Biochemist: The target is a RutC family protein from Dikarya.

Its sequence is: MSKAGNTVYIAGMRGIYPSNDTLAPVGIDRIRQAYANMIQLAELAGTDRFSAVRLVVYTTDMYRYRPLCNQAQTEFWGNDPNRHPPRTIIEVQRLKDDDIVEVEGTFLAP

The starting minibinder is: SMEEYKKMLEEAIEEYKKQDAPVNIIEEDGDSETQKQEREVLKELMKKYSGFPKLRITFVPLNQ

The two are predicted to dock like this:
Amino acid sequence: MSKAGNTVYIAGMRGIYPSNDTLAPVGIDRIRQAYANMIQLAELAGTDRFSAVRLVVYTTDMYRYRPLCNQAQTEFWGNDPNRHPPRTIIEVQRLKDDDIVEVEGTFLAP
Amino acid sequence: SMEEYKKMLEEAIEEYKKQDAPVNIIEEDGDSETQKQEREVLKELMKKYSGFPKLRITFVPLNQ
Repeated sequence: MSKAGNTVYIAGMRGIYPSNDTLAPVGIDRIRQAYANMIQLAELAGTDRFSAVRLVVYTTDMYRYRPLCNQAQTEFWGNDPNRHPPRTIIEVQRLKDDDIVEVEGTFLAP
Repeated sequence: SMEEYKKMLEEAIEEYKKQDAPVNIIEEDGDSETQKQEREVLKELMKKYSGFPKLRITFVPLNQ
């Protein structure tokens, strides 16, 4: 996490449970946890998920995991796509420890 | 900043370019000033990496 002026950058969030530092199960639970971890850090920095101006999502399988990212984003931002942050999604061959998704965000802070 | 966005994308592209591995970027886009600036950064990167054919950048509407 870093801050530049009134912006907060949260980099490379994985679906790791903060309580015990273990990965959530592969699939929707892991993706949900990655988004939750990013949102929690944004709140600790004095902002919130509705102040997100850009998401960057890395995945190793666009076809399999992009729909699950869409599901998680609906859960956190609701059913109105105009309330969702803009998203750049990047499919790469491999992520750290063969993970499936990493989530980054840029947020405006008061 | 757009500089930090561009740098992050360049680092990702370079990491996989040296492995000769595909990178597929989908920009889900809209009308905000930030989104317009991000679109211009991606167009710049398309030019910079025109010699790397495994880079693919696609622009789609926000809810796709």

However plausible, the structures and binding effects here are all predicted, not measured.

What happens in the first trial, with tryptophan in place of the binder's Met8 and isoleucine in place of Tyr16?

Structural biologist: Predicted binding is reduced. In the starting binder's first helix, Met8 rests against target Val56, while Tyr16 meets target Val92 and hydrogen-bonds to the backbone of Arg94. The variant cannot be placed reliably, so its contacts are unknown. Tryptophan may be too bulky here, but neither mutation is isolated.

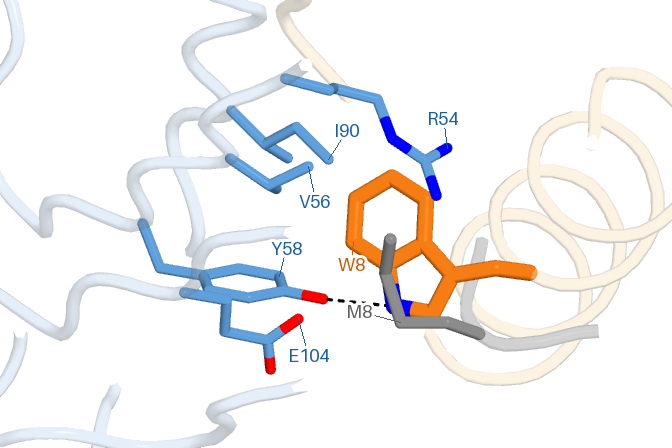
Tryptophan in place of binder Met8, with the old side chain gray, the new one orange, and target Arg54, Val56, Tyr58, Ile90 and Glu104 blue. Throughout, dashed lines are the polar contacts of just the one model drawn; some don't hold up in repeat predictions, and the text doesn't count them.

Biochemist: What about valine in place of binder Gln19, with lysine in place of Ala21?

Structural biologist: That pair is expected to hurt. Gln19, in the first helix, grazes target Gln93, and Ala21, in the following loop, sits against the same residue. A long lysine might not fit where alanine does, though the variant's pose is too uncertain to tell.

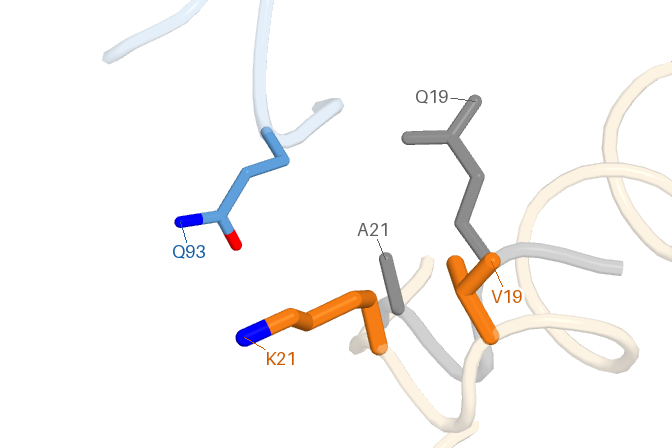
Valine in place of binder Gln19 and lysine in place of Ala21, beside target Gln93.

Biochemist: And leucine in place of binder Tyr16, with valine in place of Ile25?

Structural biologist: It scores below the start, which remains the current lead. Ile25, on the binder's first strand, lies against target Ile90. Both mutations shrink side chains that touch hydrophobic target residues, so packing may suffer, but there is no dependable pose to confirm that.

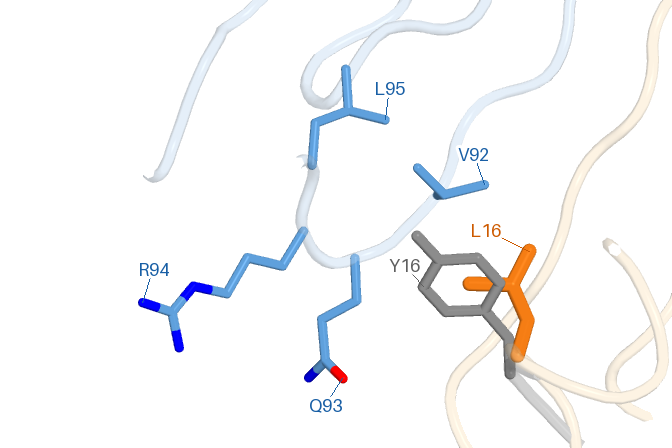
Leucine in place of binder Tyr16, overlaid on the earlier design's pose, with target Val92, Gln93, Arg94 and Leu95.

Biochemist: How does leucine in place of binder Ile26 fare, with asparagine in place of Ser32?

Structural biologist: Predicted binding is improved, and both mutations enter the current lead. Strand position 26 keeps its backbone hydrogen bond to target Ile89 and its contact with Met62. Leucine branches farther from the backbone and also reaches target Arg66, whose long side chain offers a packing surface. In a binder loop, Asn32 brushes target Pro86, where serine has no stable contact. This trial alone cannot divide the credit.

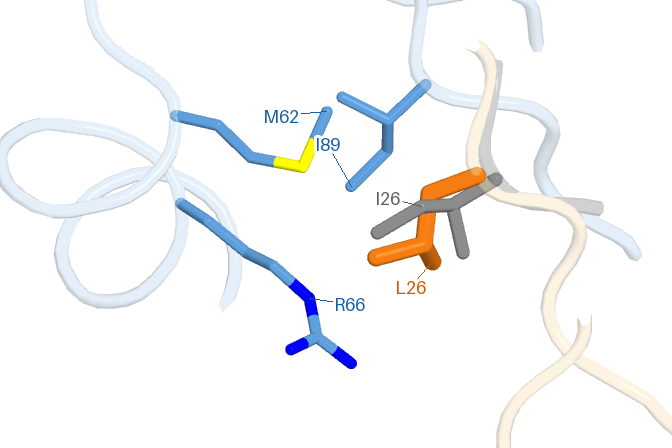
Leucine in place of binder Ile26, with target Met62, Arg66 and Ile89.

Biochemist: What of aspartate in place of binder Glu28, plus isoleucine in place of Thr34?

Structural biologist: Together they are expected to help, and both are kept. On the strand, the shorter Asp28 gives up a salt bridge to target Arg66 but retains the salt bridge, packing and backbone hydrogen bond with Arg87. In the second helix, Thr34 only skims target Val53 and Arg54, whereas isoleucine settles against Val53 and Pro86. The added hydrophobic contact may outweigh the lost charge pair.

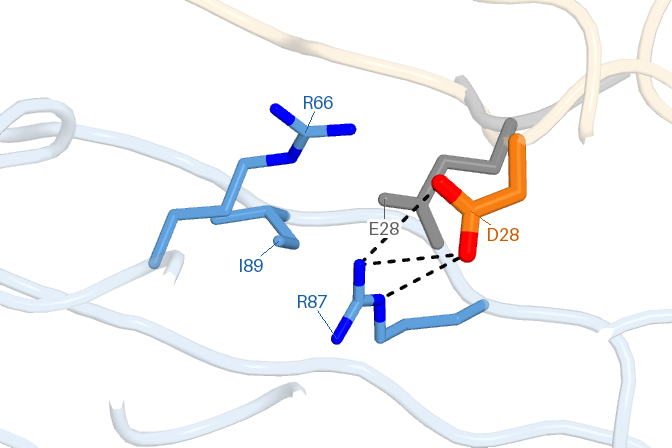
Aspartate in place of binder Glu28, with target Arg66, Arg87 and Ile89.

Biochemist: What does tryptophan in place of binder Glu27 do?

Structural biologist: Predicted binding is sharply reduced. Glutamate at this strand position hydrogen-bonds to target Thr88, while tryptophan merely leans on it. The large ring probably suits this polar spot poorly, and losing the bond may add to the cost.

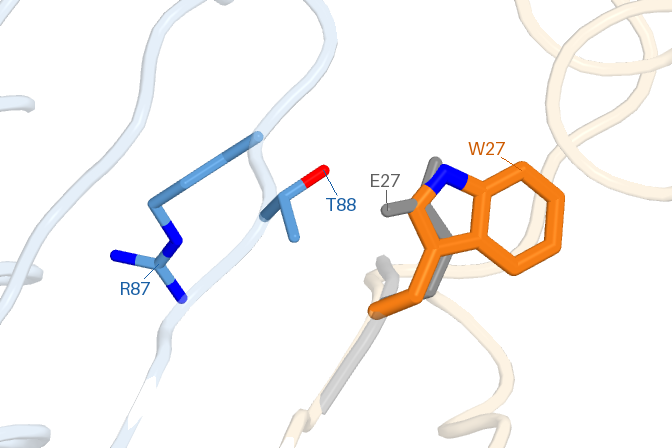
Tryptophan in place of binder Glu27, with target Arg87 and Thr88.

Biochemist: And valine in place of binder Leu26?

Structural biologist: Predicted binding is essentially unchanged, so leucine stays. Valine preserves the contact with target Met62 and the backbone bond to Ile89, but no longer reaches Arg66. Meanwhile, binder Asp28 gains a salt bridge to that arginine, which may compensate.

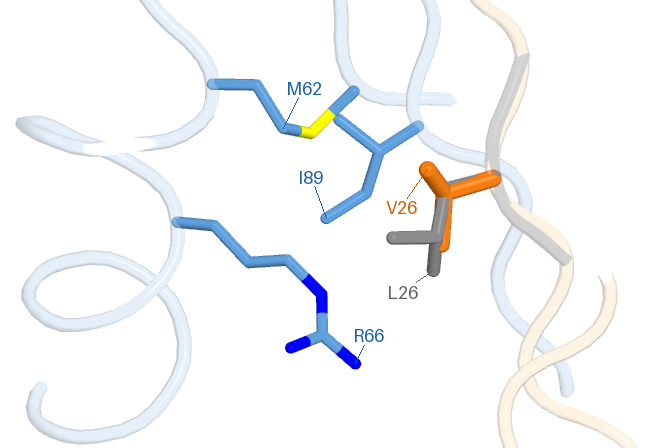
Valine in place of binder Leu26, with target Met62, Arg66 and Ile89.

Biochemist: What about tyrosine in place of both Glu38 and Leu62 in the binder?

Structural biologist: This scores below the current lead. In the second helix, Glu38 has only glancing contact with target Arg54, Pro86 and Thr88, and tyrosine packs against Arg54. In the binder's tail, position 62 trades target Asn82 for Pro81 and His84, hydrogen-bonding to the histidine. Binder Glu27 also gains a salt bridge to target Arg54. However, binder Ile34 comes away from target Val53 and Pro86, so the rings may make their contacts at the expense of existing ones.

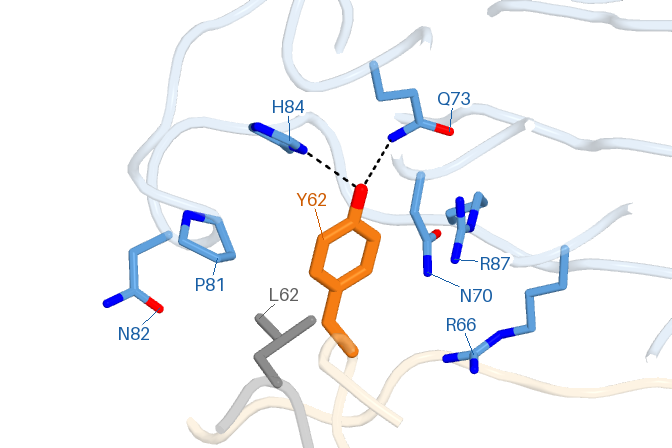
Tyrosine in place of binder Leu62, with target residues including Pro81, Asn82 and His84.

Biochemist: How about leucine in place of binder Tyr16, with tyrosine in place of Ile25?

Structural biologist: These are expected to hurt badly. No trustworthy pose emerges, so the fate of the old contacts with target Val92, Arg94 and Ile90 is unknown. Tyrosine may crowd the strand where it meets target Ile90, but the leucine could contribute too.

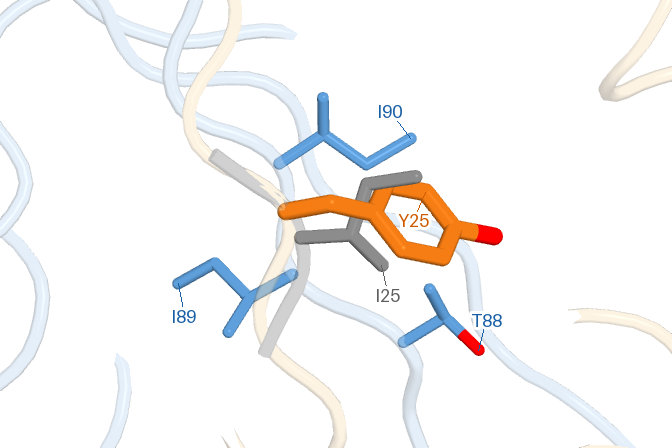
Tyrosine in place of binder Ile25, with target Thr88, Ile89 and Ile90.

Biochemist: And alanine in place of binder Tyr16, with valine in place of Glu27?

Structural biologist: It scores about level with the current lead, and neither is adopted. Alanine loses the contacts with target Val92 and Arg94, and valine just grazes target Arg87 and Thr88, without the hydrogen bond. Binder Asp28 swaps its salt bridge with target Arg87 for a hydrogen bond to that residue's backbone, and binder Ile34 leaves target Pro86. The contacts don't explain why so much loss is tolerated, but Tyr16 appears dispensable in this pairing.

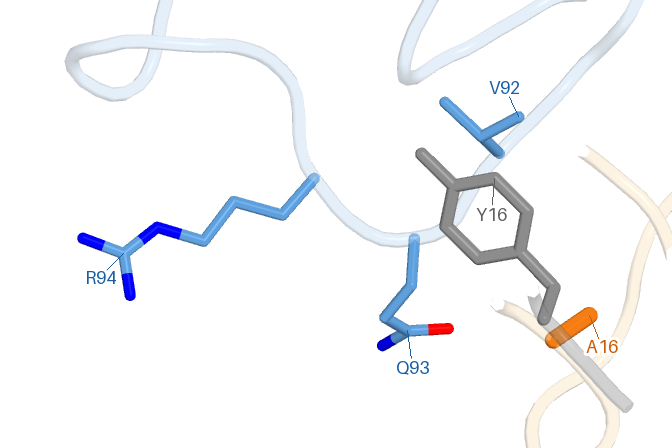
Alanine in place of binder Tyr16, with target Val92, Gln93 and Arg94.

Biochemist: What happens with histidine in place of binder Glu27?

Structural biologist: Predicted binding is reduced. Histidine keeps the hydrogen bond to target Thr88 and adds one to the backbone of Arg87, so the contacts offer no clear reason.

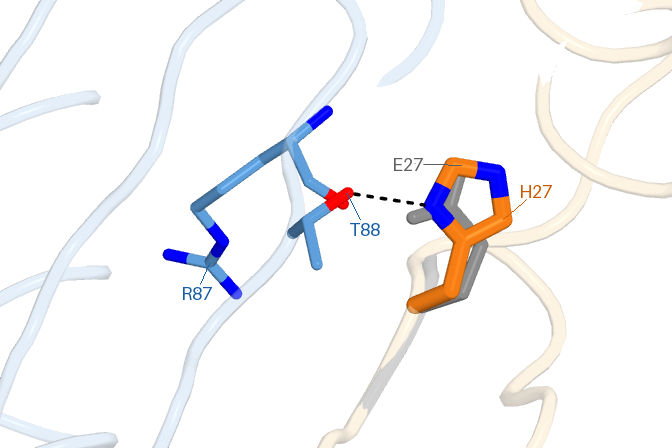
Histidine in place of binder Glu27, with target Arg87 and Thr88.

Biochemist: Suppose histidine in place of binder Glu27 comes with isoleucine in place of Leu62?

Structural biologist: That also scores below the current lead. Histidine again bonds to target Thr88, while the tail residue shifts from target Asn82 to Pro81. Since histidine alone is expected to hurt, it may account for this result too.

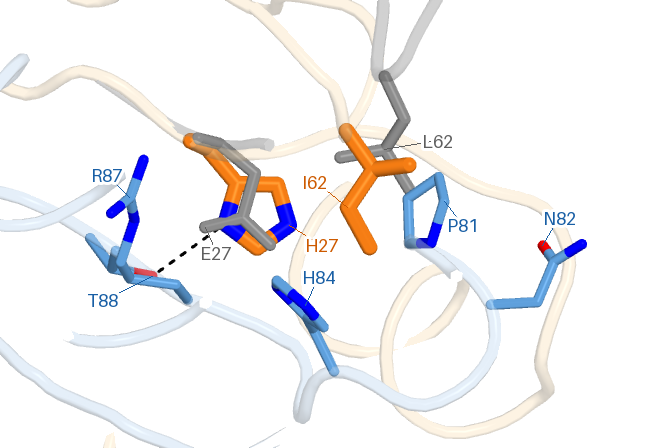
Histidine in place of binder Glu27 and isoleucine in place of Leu62, with target Pro81, Asn82, His84, Arg87 and Thr88.

Biochemist: What about valine in place of binder Leu9, with methionine in place of Leu62?

Structural biologist: Predicted binding is about unchanged, and the current lead stands. In the first helix, the shorter valine loses leucine's contact with target Ile90. Methionine exchanges packing against target Asn82 for light touches on Pro81, Asn82 and His84. Neither leucine contact seems critical.

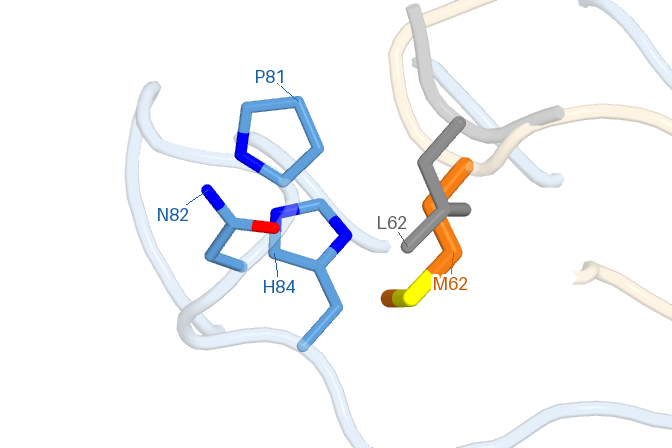
Methionine in place of binder Leu62, with target Pro81, Asn82 and His84.

Biochemist: And isoleucine in place of binder Val23?

Structural biologist: It scores above the current lead and replaces it. Valine, on the first strand, hardly reaches target Ile90 and Glu91. With an extra carbon, isoleucine rests against Ile90, plausibly filling a small hydrophobic gap. The predicted gain comes even though binder Tyr16 loses its hydrogen bond to the backbone of target Arg94.

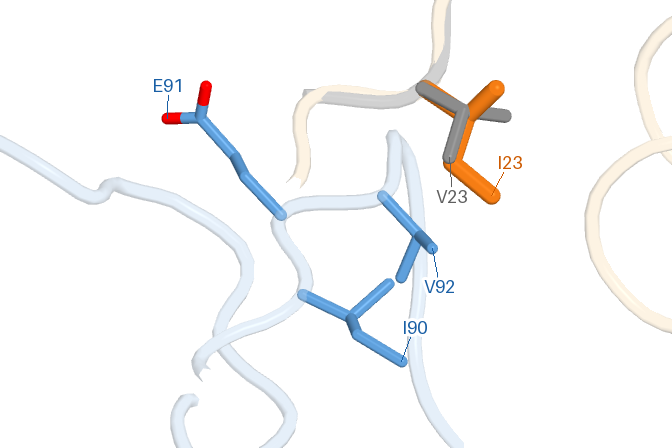
Isoleucine in place of binder Val23, with target Ile90, Glu91 and Val92.

Biochemist: What does serine in place of binder Asn32 do?

Structural biologist: This reversal leaves predicted binding much the same, so asparagine stays. Either residue only brushes target Pro86. In the tail, the backbone of binder Pro61 gains a hydrogen bond to target Arg66, and binder Leu62 moves from target Asn82 to Pro81 and His84. The result suggests that Leu26 supplies the gain in its earlier pairing with Asn32.

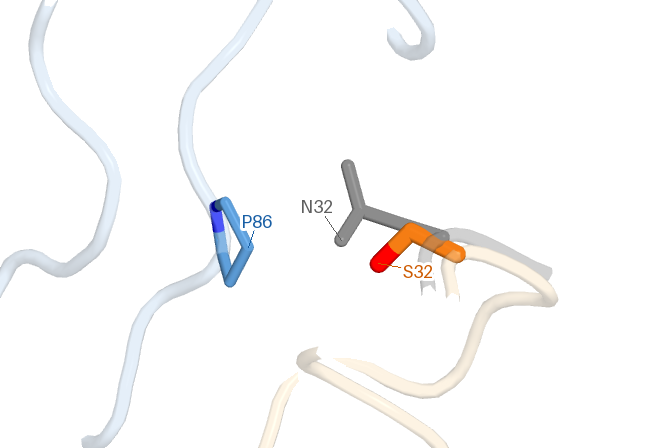
Serine in place of binder Asn32, beside target Pro86.

Biochemist: How about leucine in place of binder Met8, with histidine in place of Glu27?

Structural biologist: Predicted binding is improved, and both are carried forward. Leucine keeps methionine's contact with target Val56 and adds target Tyr9, while histidine preserves the hydrogen bond to target Thr88. Because histidine alone scores below an earlier lead, the branched leucine's wider hydrophobic contact is the likelier cause, though this trial does not isolate it.

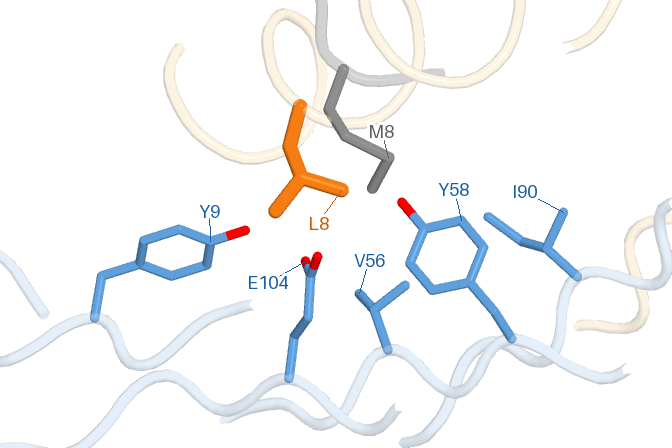
Leucine in place of binder Met8, with target Tyr9, Val56, Tyr58, Ile90 and Glu104.

Biochemist: And proline in place of binder Asp31?

Structural biologist: It is expected to make little difference, and aspartate stays. Neither residue makes lasting contact with the target, which may be why this loop accepts the stiffer proline.

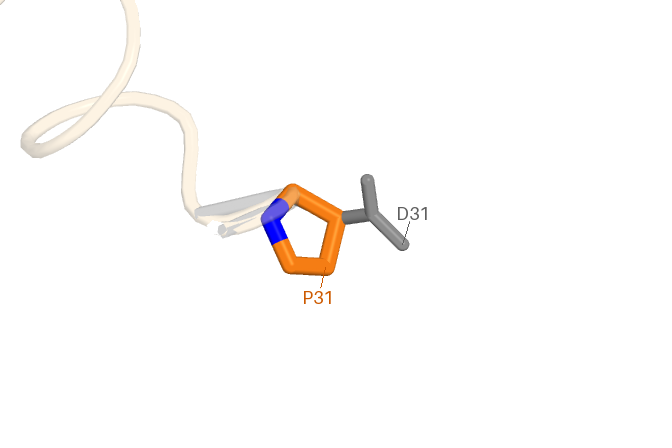
Proline in place of binder Asp31, with no target residue near enough to draw.

Biochemist: Which design is best overall?

Structural biologist: The one carrying Leu8, Ile23, Leu26, His27, Asp28, Asn32 and Ile34. It scores far above the start, and its interface is predicted with confidence.

Its sequence is: SMEEYKKLLEEAIEEYKKQDAPINILHDDGDNEIQKQEREVLKELMKKYSGFPKLRITFVPLNQ

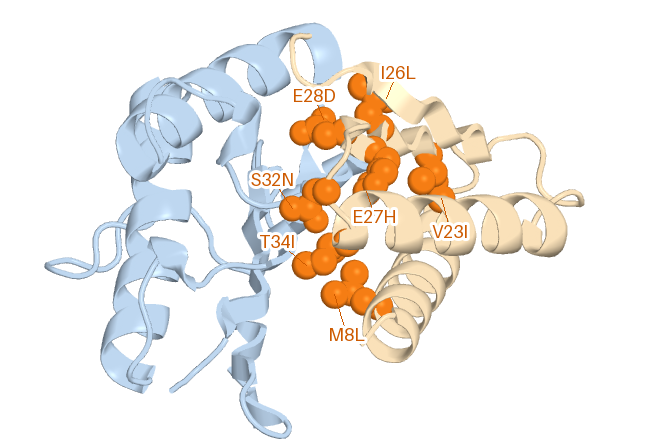
The whole final complex, with the target pale blue, the binder pale orange, and side chains that differ from the start as orange spheres.

Biochemist: So what does this target want from a binder?

Structural biologist: The predictions favor a strand paired with the target's own, with binder Asn24, Leu26 and Asp28 making backbone hydrogen bonds to target Glu91, Ile89 and Arg87. An acidic side chain at binder position 28 also complements that arginine.

Around this strand, they favor medium-sized aliphatic side chains: leucine at binder position 8 against target Tyr9 and Val56, isoleucine at 23 and 25 by target Ile90, leucine or valine at 26 against target Met62, and isoleucine at 34 against target Val53 and Pro86. Support for positions 8, 25 and 34 comes only from paired mutations. Binder Tyr5 and Glu38 engage target Arg54, while binder Tyr5 and His27 hydrogen-bond to target Thr88. Binder Tyr16 covers target Tyr58, Val92 and Leu95, although it may be replaceable.

The predictions argue most clearly against tryptophan at binder position 27, and also disfavor histidine there on its own. More tentatively, they discourage large aromatic rings at 8, 25, 38 and 62, lysine at 21 with valine at 19, and leucine or isoleucine at 16. The mutations tried at loop positions 31 and 32 are expected to matter little.